# Nanobody mutations against a Campylobacter fetus DUF5334 protein

The target was a DUF5334 family protein from Campylobacter fetus.

Target sequence: MNRIIFFIIFISINIYAWGGYDYNSGSYIEIEKGNLVRSGRDIEIYDYENKSHRQVEVQSVRSLGGGKTEVEIYDHDSGEYRILEMQR

Starting nanobody (numbered sequentially, as is the target): QVQLQESGGGLVQAGGSLRLSCAASGSISRIKIMGWYRQAPGKQRELLASISSRSNPKYADSVKDRFTISRDNAKNTVYLQINSLKPEDTAVYYCNSIIRDRSDNLGNYWGQGTQVTVSS

The two are predicted to dock like this:
Amino acid sequence: MNRIIFFIIFISINIYAWGGYDYNSGSYIEIEKGNLVRSGRDIEIYDYENKSHRQVEVQSVRSLGGGKTEVEIYDHDSGEYRILEMQR
Amino acid sequence: QVQLQESGGGLVQAGGSLRLSCAASGSISRIKIMGWYRQAPGKQRELLASISSRSNPKYADSVKDRFTISRDNAKNTVYLQINSLKPEDTAVYYCNSIIRDRSDNLGNYWGQGTQVTVSS
Repeated sequence: MNRIIFFIIFISINIYAWGGYDYNSGSYIEIEKGNLVRSGRDIEIYDYENKSHRQVEVQSVRSLGGGKTEVEIYDHDSGEYRILEMQR
Repeated sequence: QVQLQESGGGLVQAGGSLRLSCAASGSISRIKIMGWYRQAPGKQRELLASISSRSNPKYADSVKDRFTISRDNAKNTVYLQINSLKPEDTAVYYCNSIIRDRSDNLGNYWGQGTQVTVSS
């Protein structure tokens, strides 16, 4: 008796992630829910260029309209300021 | 279109100082962040200093007591004061900036570089 096992591939969509673009690297990043994105706060981002989480300090947050937000960060690992454009 | 141009490099004796400039020109709405890098022959390019949109500086540990980054937003210019120069500081120095143009697009821009040569 042959049994057909049907594997359902779950594509995980992280609906709690805030996606954006890093103008320094030209790559995408994500900020997960649970991070308070406000000036002076350390937050964790996922960096697709490095395929890793990074600890960064938020320098400024500016709404651009149209669901876009400019976030300036300081990256403690690279020592550089970075400019992100986040999209909801 | 936006361009960055470095200047102020040259030949200097060890212990000397130079002031490098990086002027941005073209269709600029706002300069966000700026930074200085250098690359010596046969080496990887290294970050020296980065300055925030609010003029807060950060430095690589190797240079933080000798180098000073500053910006003049009215002139669209960033400076790097490099003091107590050593032969190992010999390199091409590059500026980098994230700039919002007049079409409301962000871009990543690099200058062509300026040579600094430190003789012993």

All structures and outcomes described here came from computation, and none was measured experimentally.

## Step 1: S53→K

Binder S53, in CDR2, hydrogen-bonded to target E72 through both its backbone and its side chain. Replacing it with lysine was predicted to impair binding severely.

K53 made no lasting contact, and binder I33 also lost touch with target E72. Binder S52 took over bonding to that glutamate, while binder S55 reached target Q59 and Y81. Despite its complementary charge, lysine was probably too long for a site that suited a short hydroxyl. The starting design remained the template, the best design so far and the basis for the next mutation.

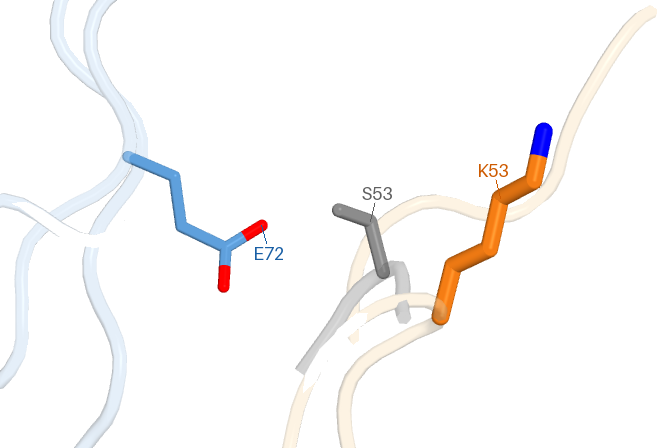
S53→K beside target E72, with the old side chain in gray, the new one in orange and the target in blue. In every panel, a dashed line is a polar contact in that particular model; some don't hold up in repeat predictions, and the text doesn't count them.

## Step 2: I51→V

Binder I51, in CDR2, only grazed target Y81. With valine there, predicted binding was weaker.

V51 was just as peripheral, but its neighbors rearranged much as in step 1. Binder S53 and I33 let go of target E72, binder S52 bonded to it instead, and binder S55 met target Q59 and Y81. The extra methyl group of isoleucine may have helped hold the loop in register.

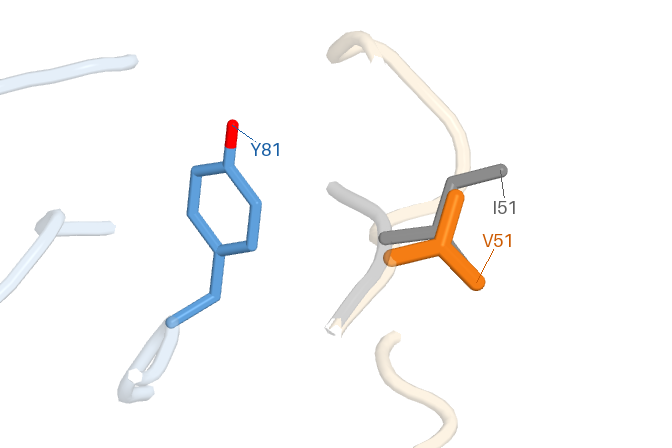
I51→V, shown with target Y81.

## Step 3: S53→H

Histidine was tried in place of binder S53, the CDR2 residue hydrogen-bonded to target E72. This variant underperformed the template in silico.

H53 lay against target E72 and still donated a hydrogen bond, but the backbone bond was gone. Keeping some hold on the glutamate may explain why histidine cost less than lysine. Neither larger residue preserved the close backbone approach of serine.

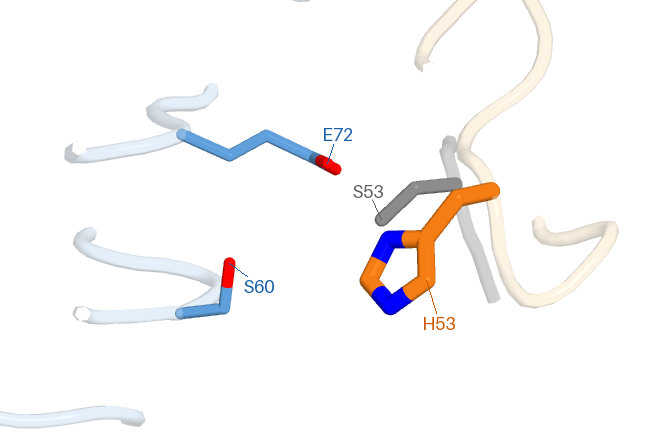
S53→H with target S60 and E72.

## Step 4: L106→W

Binder L106, in CDR3, rested against target Y23. The predicted effect of tryptophan here was strongly negative.

The variant could not be placed on the target with confidence, so its contacts could not be read. The indole may simply have been too bulky for the space leucine occupied.

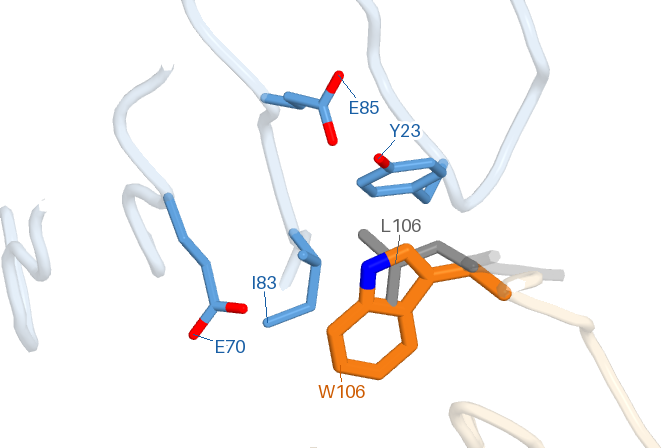
L106→W among target Y23, E70, I83 and E85.

## Step 5: P57→I

Binder P57, in CDR2, had no persistent contact with the target. Isoleucine at this position was predicted to destabilize the complex.

I57 brushed target Y81, while the adjacent binder N56 lost its backbone hydrogen bond to that tyrosine. Proline restricts the backbone, and it plausibly helped shape the loop for its neighbors.

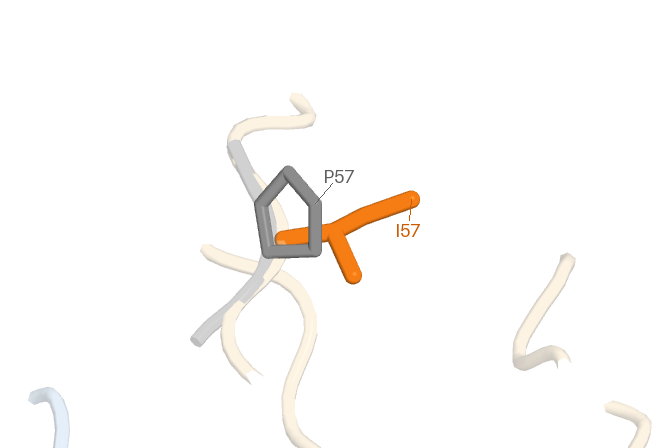
P57→I, with no target residue near enough to be drawn.

## Step 6: N56→R

Binder N56, in CDR2, made a backbone hydrogen bond to target Y81. Changing it to arginine left predicted binding about the same.

R56 kept that bond and added a salt bridge to target E57 and a hydrogen bond to target Q59. The cost of desolvating and ordering a long, charged side chain may have cancelled these gains. The mutation was not carried forward.

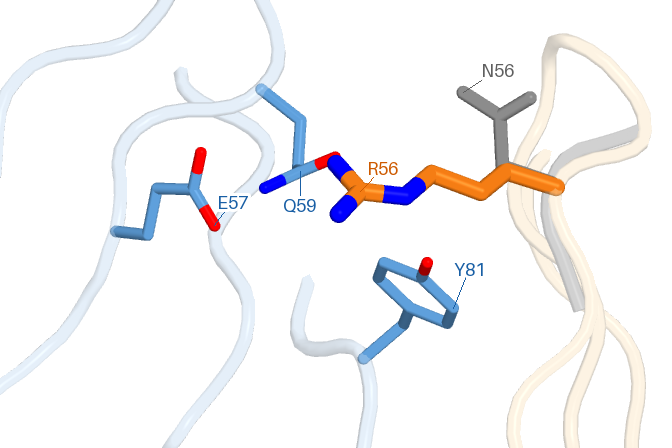
N56→R with target E57, Q59 and Y81.

## Step 7: I98→L

Binder I98, in CDR3, sat against target Y23, N24 and I83. Its isomer leucine was predicted to impair binding greatly.

L98 still touched target N24 and I83 but no longer Y23, and binder N108 lost its hydrogen bond to the backbone of that tyrosine. Binder L106 picked up target I83. Moving the side-chain branch point appeared to loosen the hold of CDR3 on the target's Y23 loop.

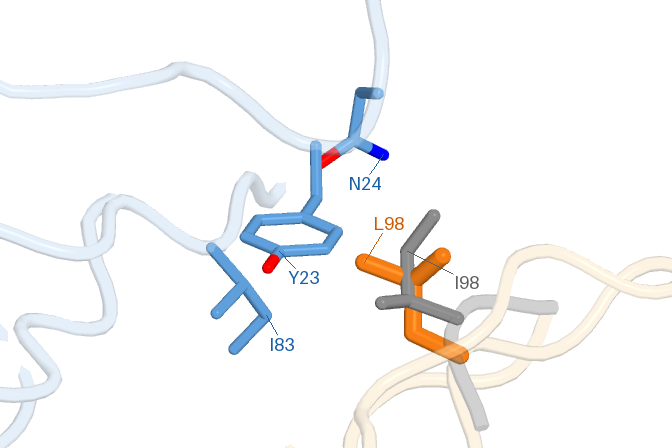
I98→L with target Y23, N24 and I83.

## Step 8: K32→L

Binder K32, in CDR1, formed a salt bridge with target E70 and touched target I83, but also lay near the like charge of target R62. With leucine in its place, predicted binding was stronger, and this variant became the template.

L32 nestled against target E70 and I83. Binder R30 now supplied a salt bridge to target E70 and lay along target R62. Elsewhere, binder L47 left target G79, and binder R100 came near the positive charge of target K68. Leucine probably relieved repulsion at position 32 and suited the nonpolar isoleucine, while the glutamate stayed paired.

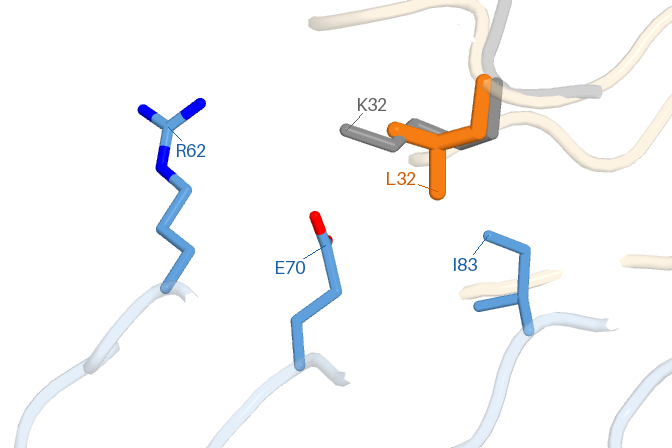
K32→L with target R62, E70 and I83.

## Step 9: I98→Q

In the new template, binder I98 still contacted target Y23, N24 and I83. Glutamine at this CDR3 position was predicted to improve binding, and it joined L32 in the template.

Q98 kept target Y23 and I83 but released N24. Binder R30 gained a hydrogen bond to target S60, and binder S52 one to target Q59. Binder R100 moved away from target K68, although binder D104 lost a salt bridge to that lysine and binder L106 lost contact with target E85. Unlike leucine, glutamine preserved the Y23 contact, and the benefit may have come from a small resettling of the whole interface.

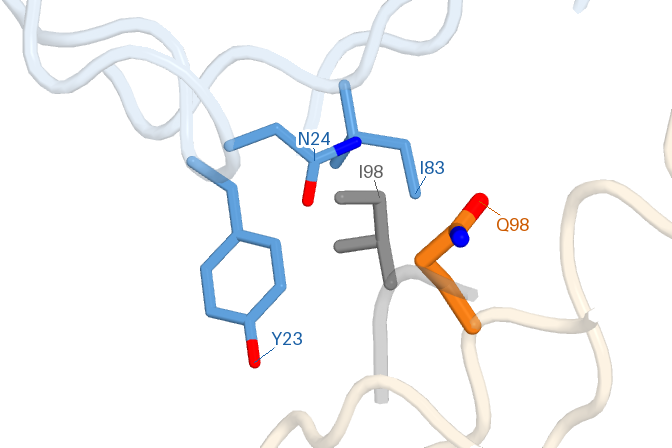
I98→Q with target Y23, N24 and I83.

## Step 10: P57→I

Isoleucine was tried again at binder P57, which now lightly touched target Y81. The variant underperformed the template by a wide margin in silico.

I57 made the same marginal contact. Binder S52 lost its hold on target Q59 and binder R30 its bond to target S60, while binder Q98 gained a hydrogen bond to target N24. As in step 5, removing the proline disturbed nearby contacts, consistent with a role in shaping CDR2.

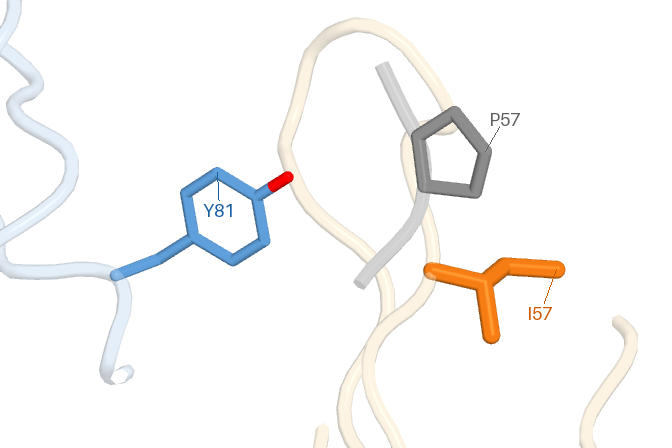
P57→I, shown with target Y81.

## Step 11: D104→N

Binder D104, in CDR3, formed a salt bridge with target R62. The predicted effect of asparagine, its uncharged counterpart, was essentially neutral.

N104 lost the bridge and only skimmed target L64, which suggested that the ion pair contributed little. The template kept its aspartate.

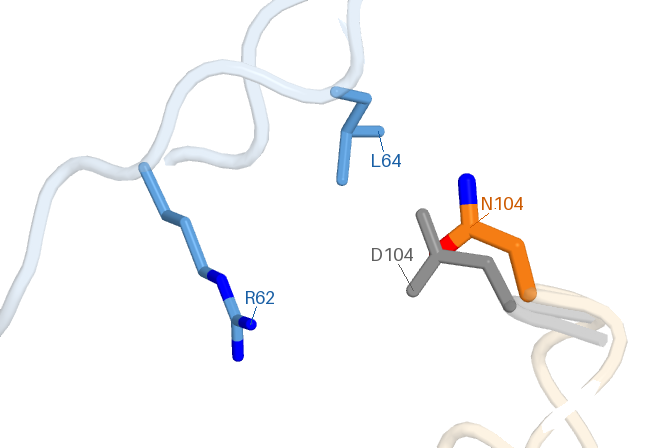
D104→N with target R62 and L64.

## Step 12: I33→L

Binder I33, in CDR1, fitted against target E72, Y81, R82 and I83. Leucine was predicted to destabilize the complex substantially.

L33 retained only target Y81 and I83. Since the isomers share size and hydrophobicity, the loss pointed to shape: the β-branched side chain apparently fitted this strand surface more closely.

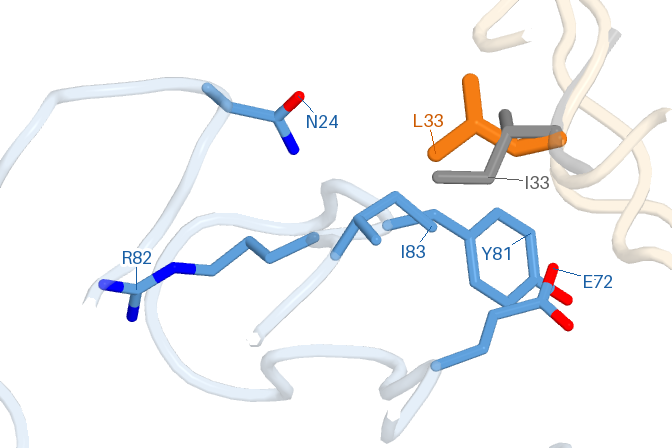
I33→L among target N24, E72, Y81, R82 and I83.

## Step 13: S52→M

Binder S52, in CDR2, hydrogen-bonded to target Q59 and lay against both it and target Y81. With methionine, predicted binding was much weaker.

M52 touched target Q59, E72 and Y81 but made no hydrogen bond. Binder S53 lost its bonds to target E72, and binder R30 its bond to target S60. The longer, nonpolar side chain probably wedged the loop away from its polar partners.

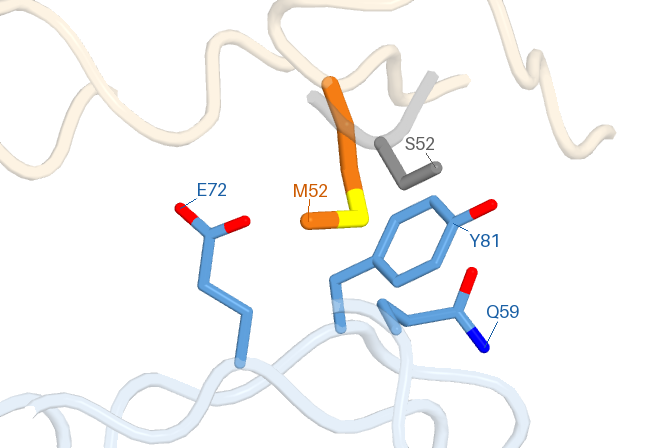
S52→M with target Q59, E72 and Y81.

## Step 14: D104→E

Binder D104, the CDR3 partner of target R62, was lengthened to glutamate. The variant performed on a par with the template in silico and was not adopted.

E104 kept the salt bridge. Together with step 11, this suggested that neither charge nor exact length mattered much here.

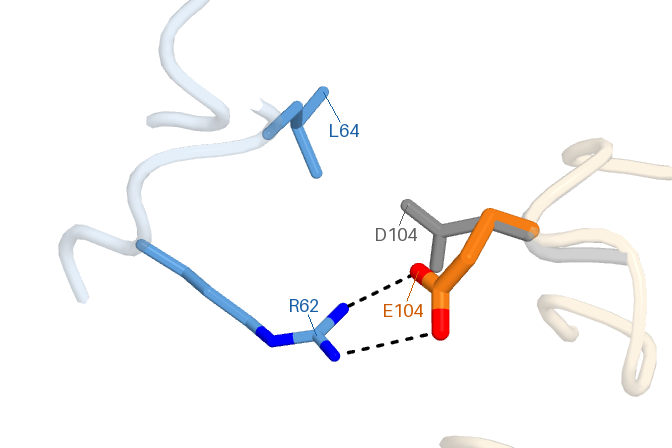
D104→E with target R62 and L64.

## Step 15: S53→K

Lysine was tested at binder S53 on the current template, where the serine still hydrogen-bonded to target E72. The predicted effect was sharply negative.

K53 made only glancing contact with target S60 and E72. Binder R30 lost its bond to target S60, binder Q98 left target I83, and binder N108 lost its backbone bond to target Y23. These distant losses suggested that a long side chain here shifted the entire nanobody.

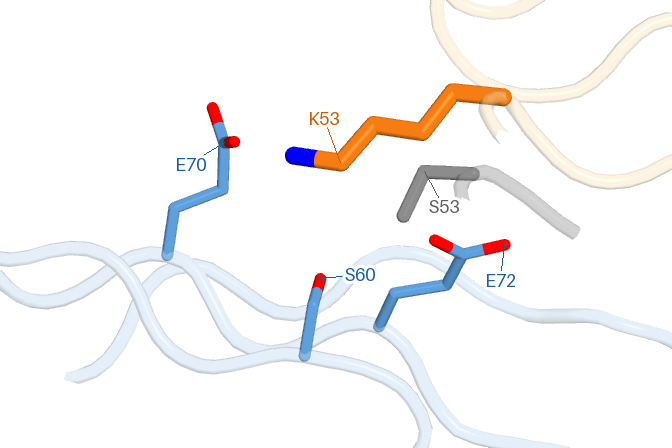
S53→K with target S60, E70 and E72.

## Step 16: Q98→M

Binder Q98, in CDR3, contacted target Y23 and I83. Methionine, similar in length but nonpolar, was predicted to impair binding.

M98 kept both contacts and added target N24, but binder N108 lost its backbone hydrogen bond to target Y23. Leucine at position 98 had also broken a link between those residues, so preserving it may have mattered more than extra nonpolar contact.

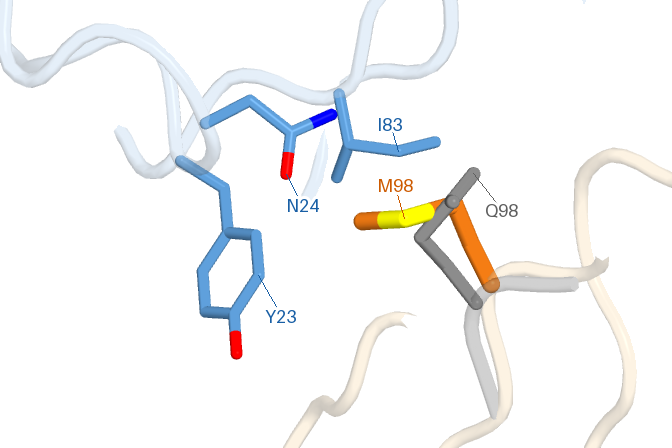
Q98→M with target Y23, N24 and I83.

## The design with K32→L and I98→Q

The best design overall was the template from step 9, carrying K32→L and I98→Q. Its predicted binding was much stronger than that of the starting nanobody, and its interface was modelled with confidence.

Final sequence: QVQLQESGGGLVQAGGSLRLSCAASGSISRILIMGWYRQAPGKQRELLASISSRSNPKYADSVKDRFTISRDNAKNTVYLQINSLKPEDTAVYYCNSQIRDRSDNLGNYWGQGTQVTVSS

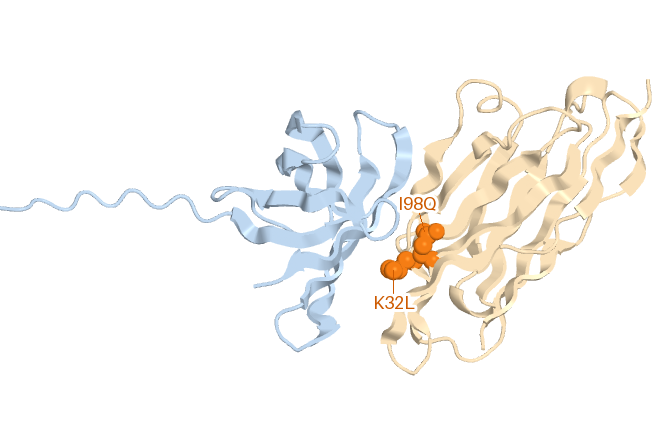
The final complex, with the target in pale blue, the binder in pale orange and the side chains that differ from the start as orange spheres.

## What the predictions favored on this target

The modelled interface centered on target strand residues E70, E72, Y81 and I83, flanked by Q59, S60 and the Y23 loop. In CDR1, the predictions favored β-branched isoleucine at binder position 33 and leucine over lysine at 32, with binder R30 and R100 pairing with target E70.

In CDR2, they favored small serines at binder positions 52 and 53, hydrogen-bonded to target Q59 and E72. Binder I51 and P57 were worth keeping despite little direct contact, probably because they supported the loop.

In CDR3, glutamine fared best among the residues tried at binder position 98, touching target Y23 and I83 while binder N108 stayed bonded to the tyrosine. Leucine was preferred to tryptophan at binder position 106.

The predictions argued against added bulk at binder positions 52, 53 and 106, and against assuming that isoleucine and leucine were interchangeable. Binder positions 56 and 104 tolerated the changes tried, but gaining or losing a salt bridge there made no appreciable difference to predicted binding.